# Designing a minibinder against a bacterial phosphatase-domain protein

The target is a bacterial tyrosine specific protein phosphatases domain-containing protein.

Target sequence: MLSRLGWLLLALGLTSLMAPSRLLAQENKIMEPGTTYHGIRDYREVMPGVLYRGGANNGRGPLRKEQLEALCEAGFGTAVYLYRTGFAGPSTVQCSKGSLRYTTEGWEGKGRAAVDQQIYDIIQTKDKPIFIHCWNGIHATGAVAATALMQFCNISPQEAVAYWKVGIAPRVQYPSVIRSIESFQRNPELQLTPEQQKQFCPQFQPAMQSRR

Starting binder: MSKREEILKIFDEEFKKLEEKQKKALEKIKKSDDPEKLIKEFIKEIKKIYKKTMKRLKKIGNDEELLEEIKMLFIDLYENFIFEALKILEEKEK

Computed backbone of the complex, before any changes:
Amino acid sequence: MLSRLGWLLLALGLTSLMAPSRLLAQENKIMEPGTTYHGIRDYREVMPGVLYRGGANNGRGPLRKEQLEALCEAGFGTAVYLYRTGFAGPSTVQCSKGSLRYTTEGWEGKGRAAVDQQIYDIIQTKDKPIFIHCWNGIHATGAVAATALMQFCNISPQEAVAYWKVGIAPRVQYPSVIRSIESFQRNPELQLTPEQQKQFCPQFQPAMQSRR
Amino acid sequence: MSKREEILKIFDEEFKKLEEKQKKALEKIKKSDDPEKLIKEFIKEIKKIYKKTMKRLKKIGNDEELLEEIKMLFIDLYENFIFEALKILEEKEK
Repeated sequence: MLSRLGWLLLALGLTSLMAPSRLLAQENKIMEPGTTYHGIRDYREVMPGVLYRGGANNGRGPLRKEQLEALCEAGFGTAVYLYRTGFAGPSTVQCSKGSLRYTTEGWEGKGRAAVDQQIYDIIQTKDKPIFIHCWNGIHATGAVAATALMQFCNISPQEAVAYWKVGIAPRVQYPSVIRSIESFQRNPELQLTPEQQKQFCPQFQPAMQSRR
Repeated sequence: MSKREEILKIFDEEFKKLEEKQKKALEKIKKSDDPEKLIKEFIKEIKKIYKKTMKRLKKIGNDEELLEEIKMLFIDLYENFIFEALKILEEKEK
């Protein structure tokens, strides 16, 4: 017969030891709604023909030359790395479709505004699409994509947070990212026409999200 | 050198060490008879290194934008580890 102390320790210890490790691993599992594209993790469309998103090579670092060349051959004109770590400076790759410029911007503040400006300019000049990425293509990239949809496609802050949460493990909570999305204010100088919104905003597209 | 440059240098050094530890941890997890124990242990190691690194960096400077980026990089590495570790567990169950 276990003592009262032994009973108490067994009840607490067994529950704690067995549940937390498996729960943490499974409850922190990410999902990848996009596809792998030349080693680019979680590659997917945000605004058809304009804005695409992803991670990096196996969830690490800036893109390699081969991935930049693949994006260039896919018709992209710009790739933006949303972190500074490991970035060797702006570069350009050549391909059969012309060239692709690779740069970095931050995912908040001035960097987010610079990405929004590039999206706007691409739409106005009918230029090649832009690809934005971080490491996993989920949190920083998802936040920039979510606020781009607020800026250009008039989705609500609640819809933008829901968009950002796609692919994020249910238990994972990053209140600073949620606040960053909810507090985003549209720049009135970067407004699209209704015709441009019908062309480039996902809420006006037929059910084509399965293509990627 | 600026405070921003010092923060980045220290972060790059500590993060590179953590990346090497992660690769070694995943190799050990693949070969282990008790992979879940090793996963739990390395999750604790990531959190410990994160806390220690962020405390060190905050003492150097209060560059909120840069520190938030560094936090996001730690989150990305943590979730990449979980993703890879779960793949290994699934493969072992075959």

Every structure here is a computed model, and every binding outcome is a prediction drawn from such models, not a measurement.

1. What happens when L73->V shortens a side chain on the binder's third helix? The variant ranks about the same, so the starting design remains the reference, the best design so far. Valine touches the target's Y83 and W135 as leucine does, suggesting that either can cover these rings, though the binder shifts and its F83 leaves target R41.

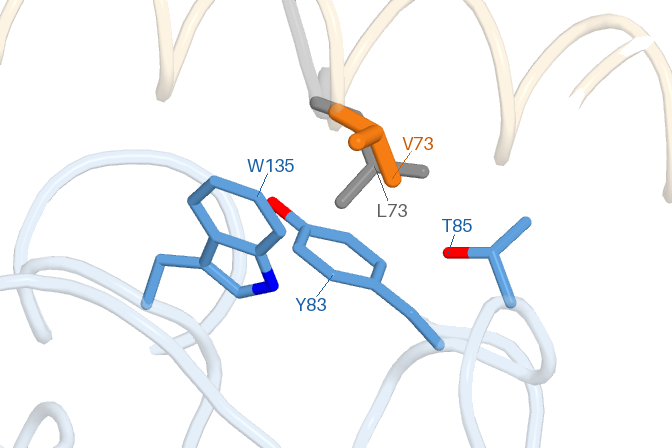
L73->V beside target Y83, T85 and W135, with the old side chain gray, the new one orange and target residues blue. The close-ups each come from a single predicted structure, whose polar contacts are dashed; the description keeps to bonds found in a majority of the models.

2. How do E69->I and M72->Q, both on helix 3, fare together? They rank far worse. In the reference, binder E69 forms a salt bridge with target R84, and binder M72 nestles among target Y83, W107, H139, A140 and V177. The variant cannot be placed reliably. Losing the charge pair could be responsible, as could putting a polar amide in a largely nonpolar pocket.

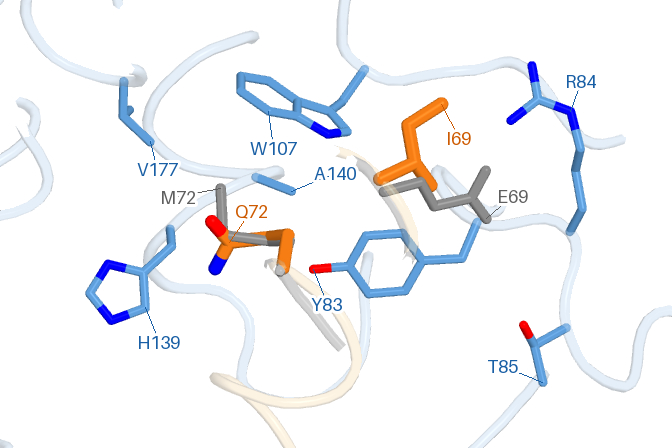
E69->I and M72->Q overlaid on the reference pose, near target Y83, R84, W107 and H139.

3. What if M72->Q comes with K40->L on helix 2 and L86->N on helix 3? By the model, this design is less likely to bind. Binder K40 ordinarily meets target S21, and binder L86 lies against target A25, Q26 and K29, but the variant's contacts are uncertain. M72->Q is common to this loss and the previous one, which casts suspicion on it without isolating it.

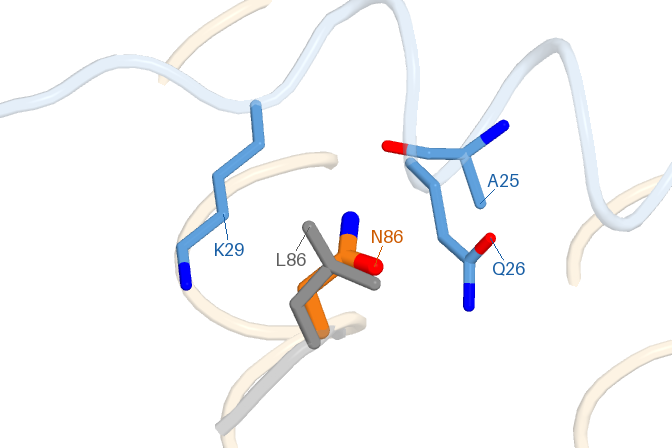
L86->N overlaid on the reference pose, beside target A25, Q26 and K29.

4. And an aromatic ring, M72->F, along with L86->D and, on helix 2, E36->L? The combination ranks worse. It removes the acid that pairs binder position 36 with target R22 and puts a charge in place of a nonpolar contact at binder position 86. A rigid ring may also fit the pocket less well than flexible methionine, but no dependable complex emerges to show it.

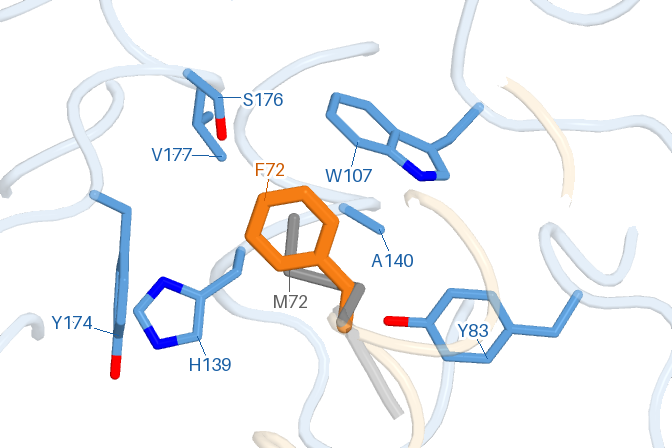
M72->F overlaid on the reference pose, among target Y83, W107, H139 and V177.

5. What does Q22->E on helix 1 do alone? It makes the design more likely to bind, by the model, and is carried into a new reference. Glutamine has no steady partner, whereas the similarly sized glutamate forms a salt bridge with target R60. With nothing else substituted, that charge pair is the likely reason.

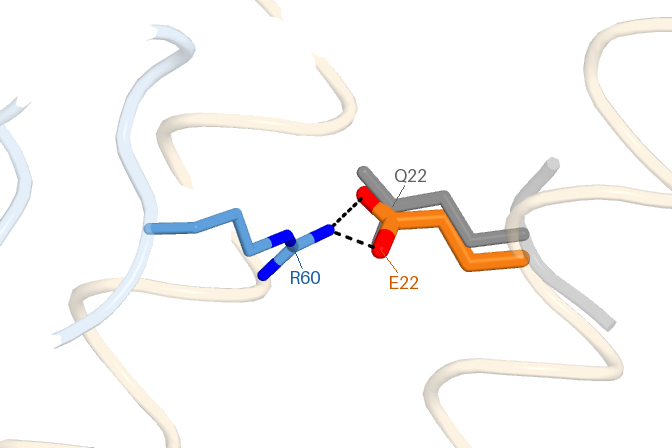
Q22->E beside target R60.

6. Where do I39->M on helix 2 and D76->Y and E79->I on helix 3 take us? The design ranks far worse. Binder I39 has no steady contact, but binder D76 hydrogen-bonds to target Y83 and N136, and binder E79 touches target H139 and hydrogen-bonds to target Y174. The variant has no trustworthy placement; trading these acids for a bulky ring and a hydrocarbon probably disrupts the polar network.

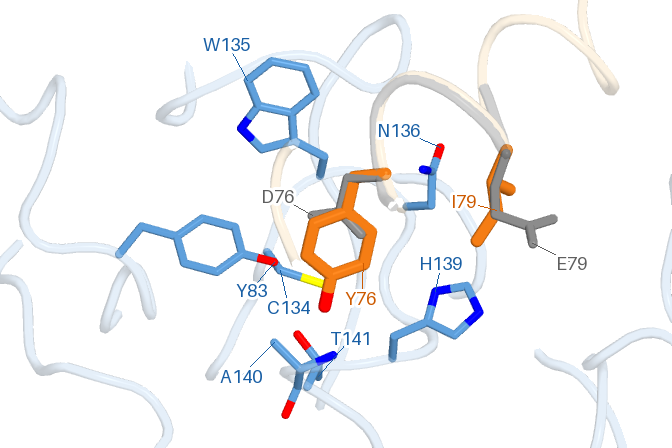
D76->Y and E79->I overlaid on the reference pose, near target Y83, W135, N136 and H139.

7. What comes of E69->D, L73->Q and N80->D, all on helix 3? The design ranks better and becomes the reference. The shorter D69 keeps the salt bridge to target R84. Q73 still lies against target Y83 and W135 and adds a hydrogen bond to target T85. D80 replaces a hydrogen bond to target R41 with salt bridges to target R41 and R60. The binder also shifts, gaining contacts with target W107 and K110 while losing its backbone hydrogen bond to target N136. The new polar pairings plausibly help, but no single substitution can claim the gain.

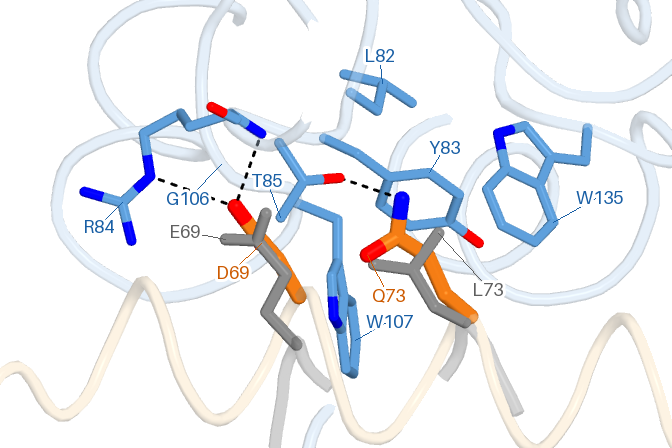
E69->D and L73->Q with target Y83, R84, T85 and W135.

8. How about D63->S in the loop before helix 3, with E65->R on that helix? Binding becomes far less likely, by the model. Binder position 63 has no steady contact either way. Binder E65 rests against target G109 and K110 and hydrogen-bonds to the latter's backbone. Arginine instead bonds to target T104 and sits against target R84, so charge repulsion and the lost backbone bond are reasonable suspects.

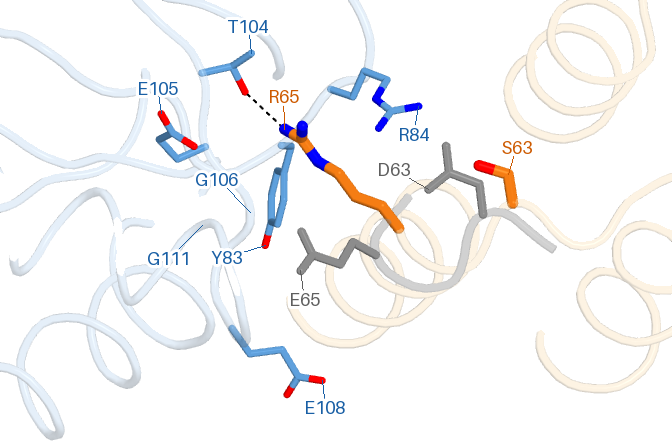
E65->R and D63->S, with target R84, T104 and E108.

9. What follows from L8->F and F11->Q on helix 1, together with M72->L? This variant ranks far worse. Both helix 1 positions still touch target T85. Leucine keeps target Y83, W107 and A140 but misses H139, perhaps because it lacks methionine's reach. Binder E22 also loses target R60, and binder E65 loses its bond to target K110, so the damage may be spread out.

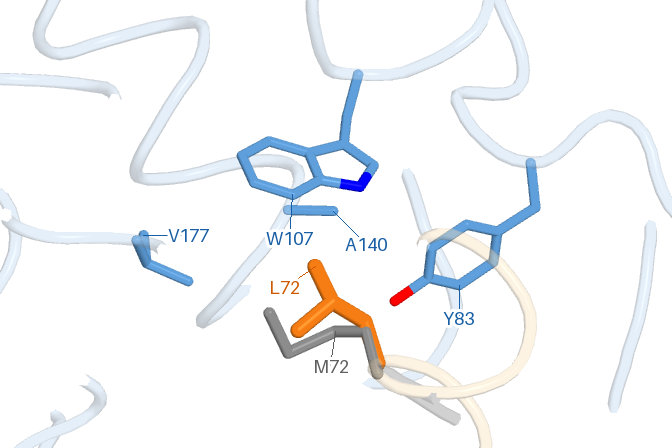
M72->L among target Y83, W107, A140 and V177, with the old binder overlaid on the new pose.

10. What if the methionine moves along helix 3, through M72->V and I75->M? The result ranks far worse. Valine retains target Y83, W107, H139 and A140, while M75 keeps target H139 and Y174 and adds V177. Binder E79 no longer lies against target Y174 but gains a bond to the backbone of target A169. These contacts do not explain so large a drop.

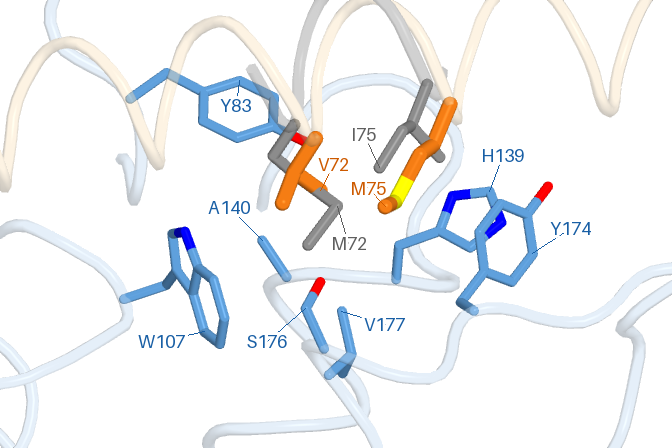
M72->V and I75->M among target Y83, W107, H139, Y174 and V177.

11. How does the design respond to L8->S and Q73->W? It is far less likely to bind, by the model. In the reference, binder L8 and Q73 both meet target T85, the glutamine with a hydrogen bond. The variant's arrangement is uncertain, but serine offers less nonpolar surface, and tryptophan may be too large beside target Y83 and W135.

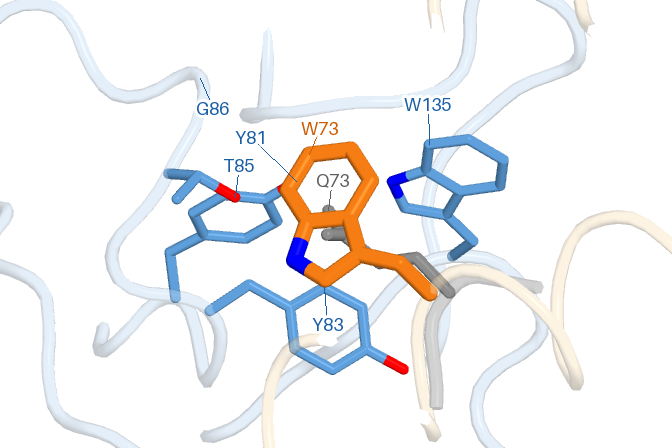
Q73->W near target Y83, T85 and W135.

12. What should we expect from E22->Q, the loop substitution N62->D, and I75->D? Together they rank far worse. Binder N62 has no steady partner, while E22->Q undoes the earlier gain at target R60. Aspartate at 75 puts a charge where isoleucine covers target H139 and Y174, and shedding its water there may be costly. No reliable complex is available to check this.

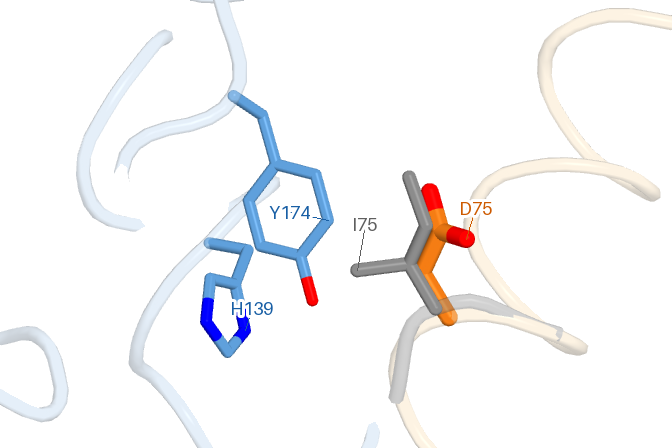
I75->D overlaid on the reference pose, beside target H139 and Y174.

13. Does L77->I on helix 3 change the picture? It ranks about level with the reference and is not kept. Isoleucine maintains leucine's contact with target R60 and also reaches target W135. Extra contact evidently need not raise the rank.

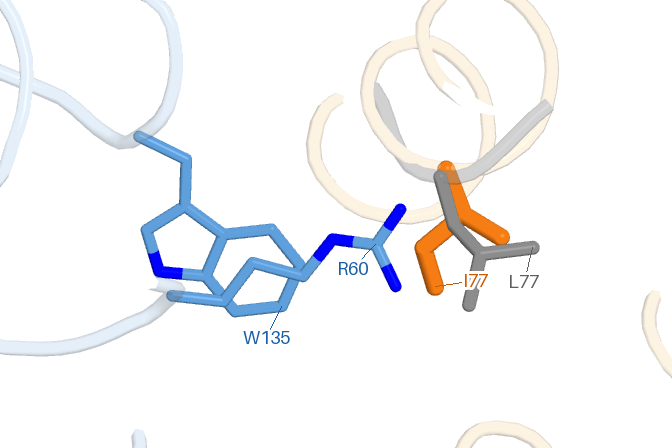
L77->I beside target R60 and W135, with the old binder overlaid on the new pose.

14. And a charge at the same position, L77->D? By the model, binding is about as likely as before, and the reference stands. Aspartate forms a salt bridge with target R60, while binder K71 loses a hydrogen bond to target S176. That arginine already has acidic partners, including binder E22 and D80, so another may add little.

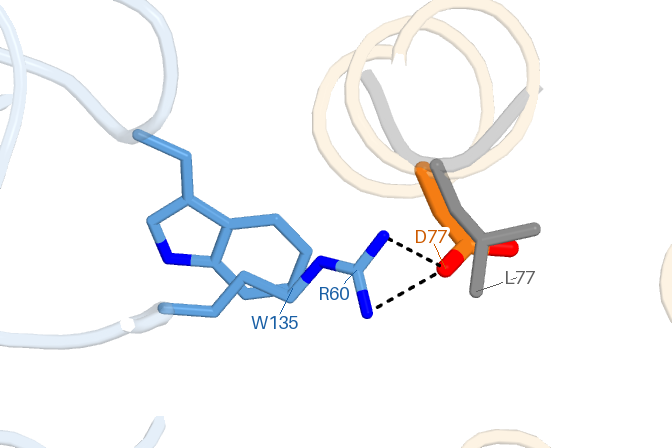
L77->D beside target R60 and W135.

15. What is the effect of D63->A, D69->H and Q73->L? The design ranks far worse. Binder D63 has no steady contact to lose, but histidine gives up the negative charge facing target R84, and leucine's side chain cannot hydrogen-bond to target T85. The variant finds no convincing placement. Since earlier references tolerate leucine at 73, position 69 seems the likelier cause.

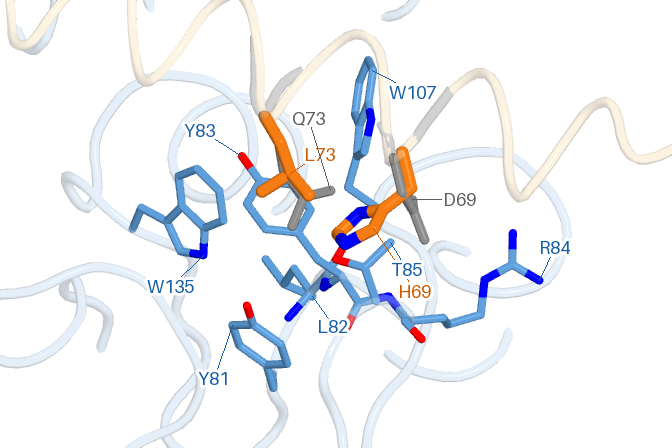
D69->H and Q73->L overlaid on the reference pose, near target Y83, R84, T85 and W135.

16. What about R4->Q on helix 1, with D69->K and Y78->M on helix 3? This set is far less likely to bind, by the model. Binder R4 sits near the like-charged target R84, and binder Y78 only grazes target V172 and Y174. The new contacts are unresolved, but lysine at 69 would turn attraction to that arginine into repulsion, probably outweighing any relief at position 4.

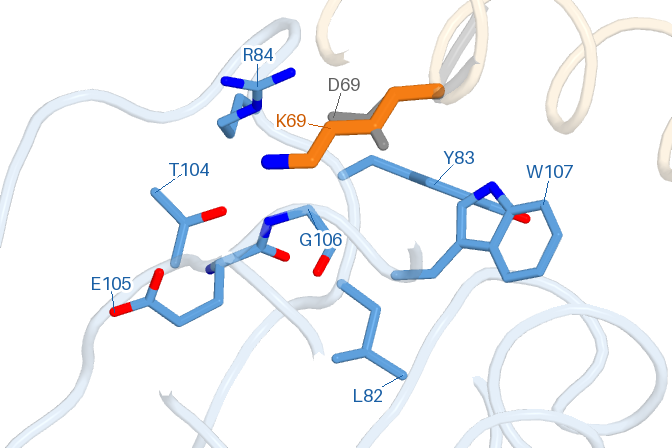
D69->K overlaid on the reference pose, near target Y83, R84 and W107.

17. How do F11->E on helix 1 and L66->M on helix 3 fare? They rank better, and both enter the reference. Glutamate touches target T85 as phenylalanine does, and methionine, like leucine, only brushes target R84 and T85, so the local contacts offer no explanation. Elsewhere, binder M72 reaches target V177, and binder D76 gains contact with target N136 and a bond to the backbone of target W135, while binder Q73 lies less closely against target T85. A subtle resettling may account for the gain.

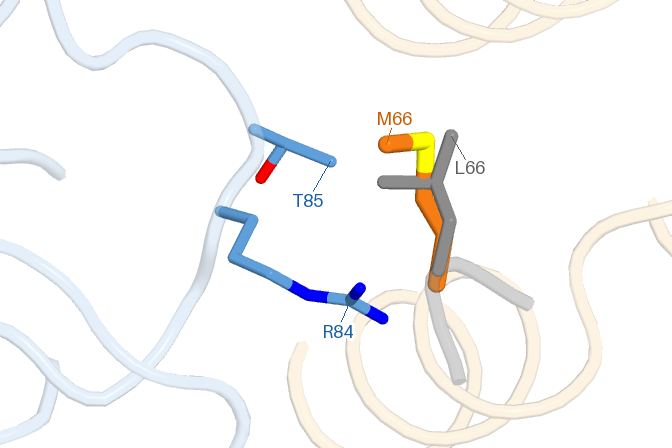
L66->M near target R84 and T85.

This last reference is the best design overall. It carries F11->E, Q22->E, L66->M, E69->D, L73->Q and N80->D, ranks far better than the start, and has a confidently predicted interface.

Final binder: MSKREEILKIEDEEFKKLEEKEKKALEKIKKSDDPEKLIKEFIKEIKKIYKKTMKRLKKIGNDEEMLEDIKMQFIDLYEDFIFEALKILEEKEK

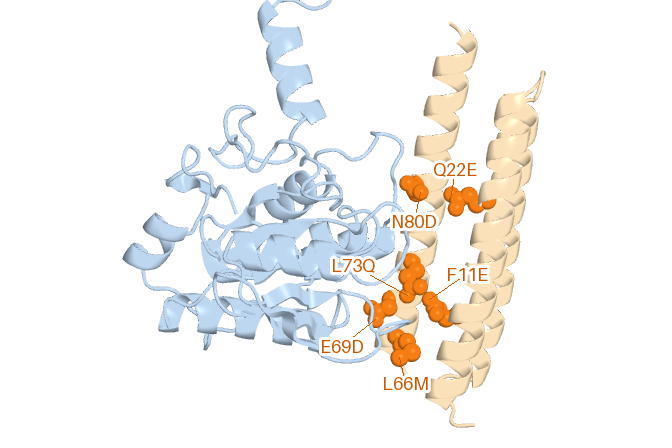
The final complex, with the target pale blue, the binder pale orange and the side chains that differ from the start as orange spheres.

So what does this target want from a binder? The predictions favor an interface carried by helix 3, with a nonpolar center surrounded by acids. Binder M72 occupies the pocket formed by target Y83, W107, H139, A140 and V177, and binder I75 covers target H139 and Y174. Every design that replaces either ranks worse, though none changes them alone. Binder position 73 accepts a modest side chain, with glutamine adding a hydrogen bond to target T85.

Around that center, the favored design meets the target's arginines with negative charge: binder D69 faces target R84, binder D80 faces target R41 and R60, and binder E19 and E22 reach target R60 from helix 1. Only the benefit of E22 is shown in isolation. Binder E65, D76 and E79 supply hydrogen bonds, while binder position 77 tolerates leucine, isoleucine or aspartate.

The predictions argue against positive charge at binder positions 65 and 69, charge at 75, bulky rings at 72, 73 or 76, and removal of the interface acids. These warnings come from combined substitutions, so they are strongest where the pattern recurs, as it does for keeping an acid at 69 and methionine at 72.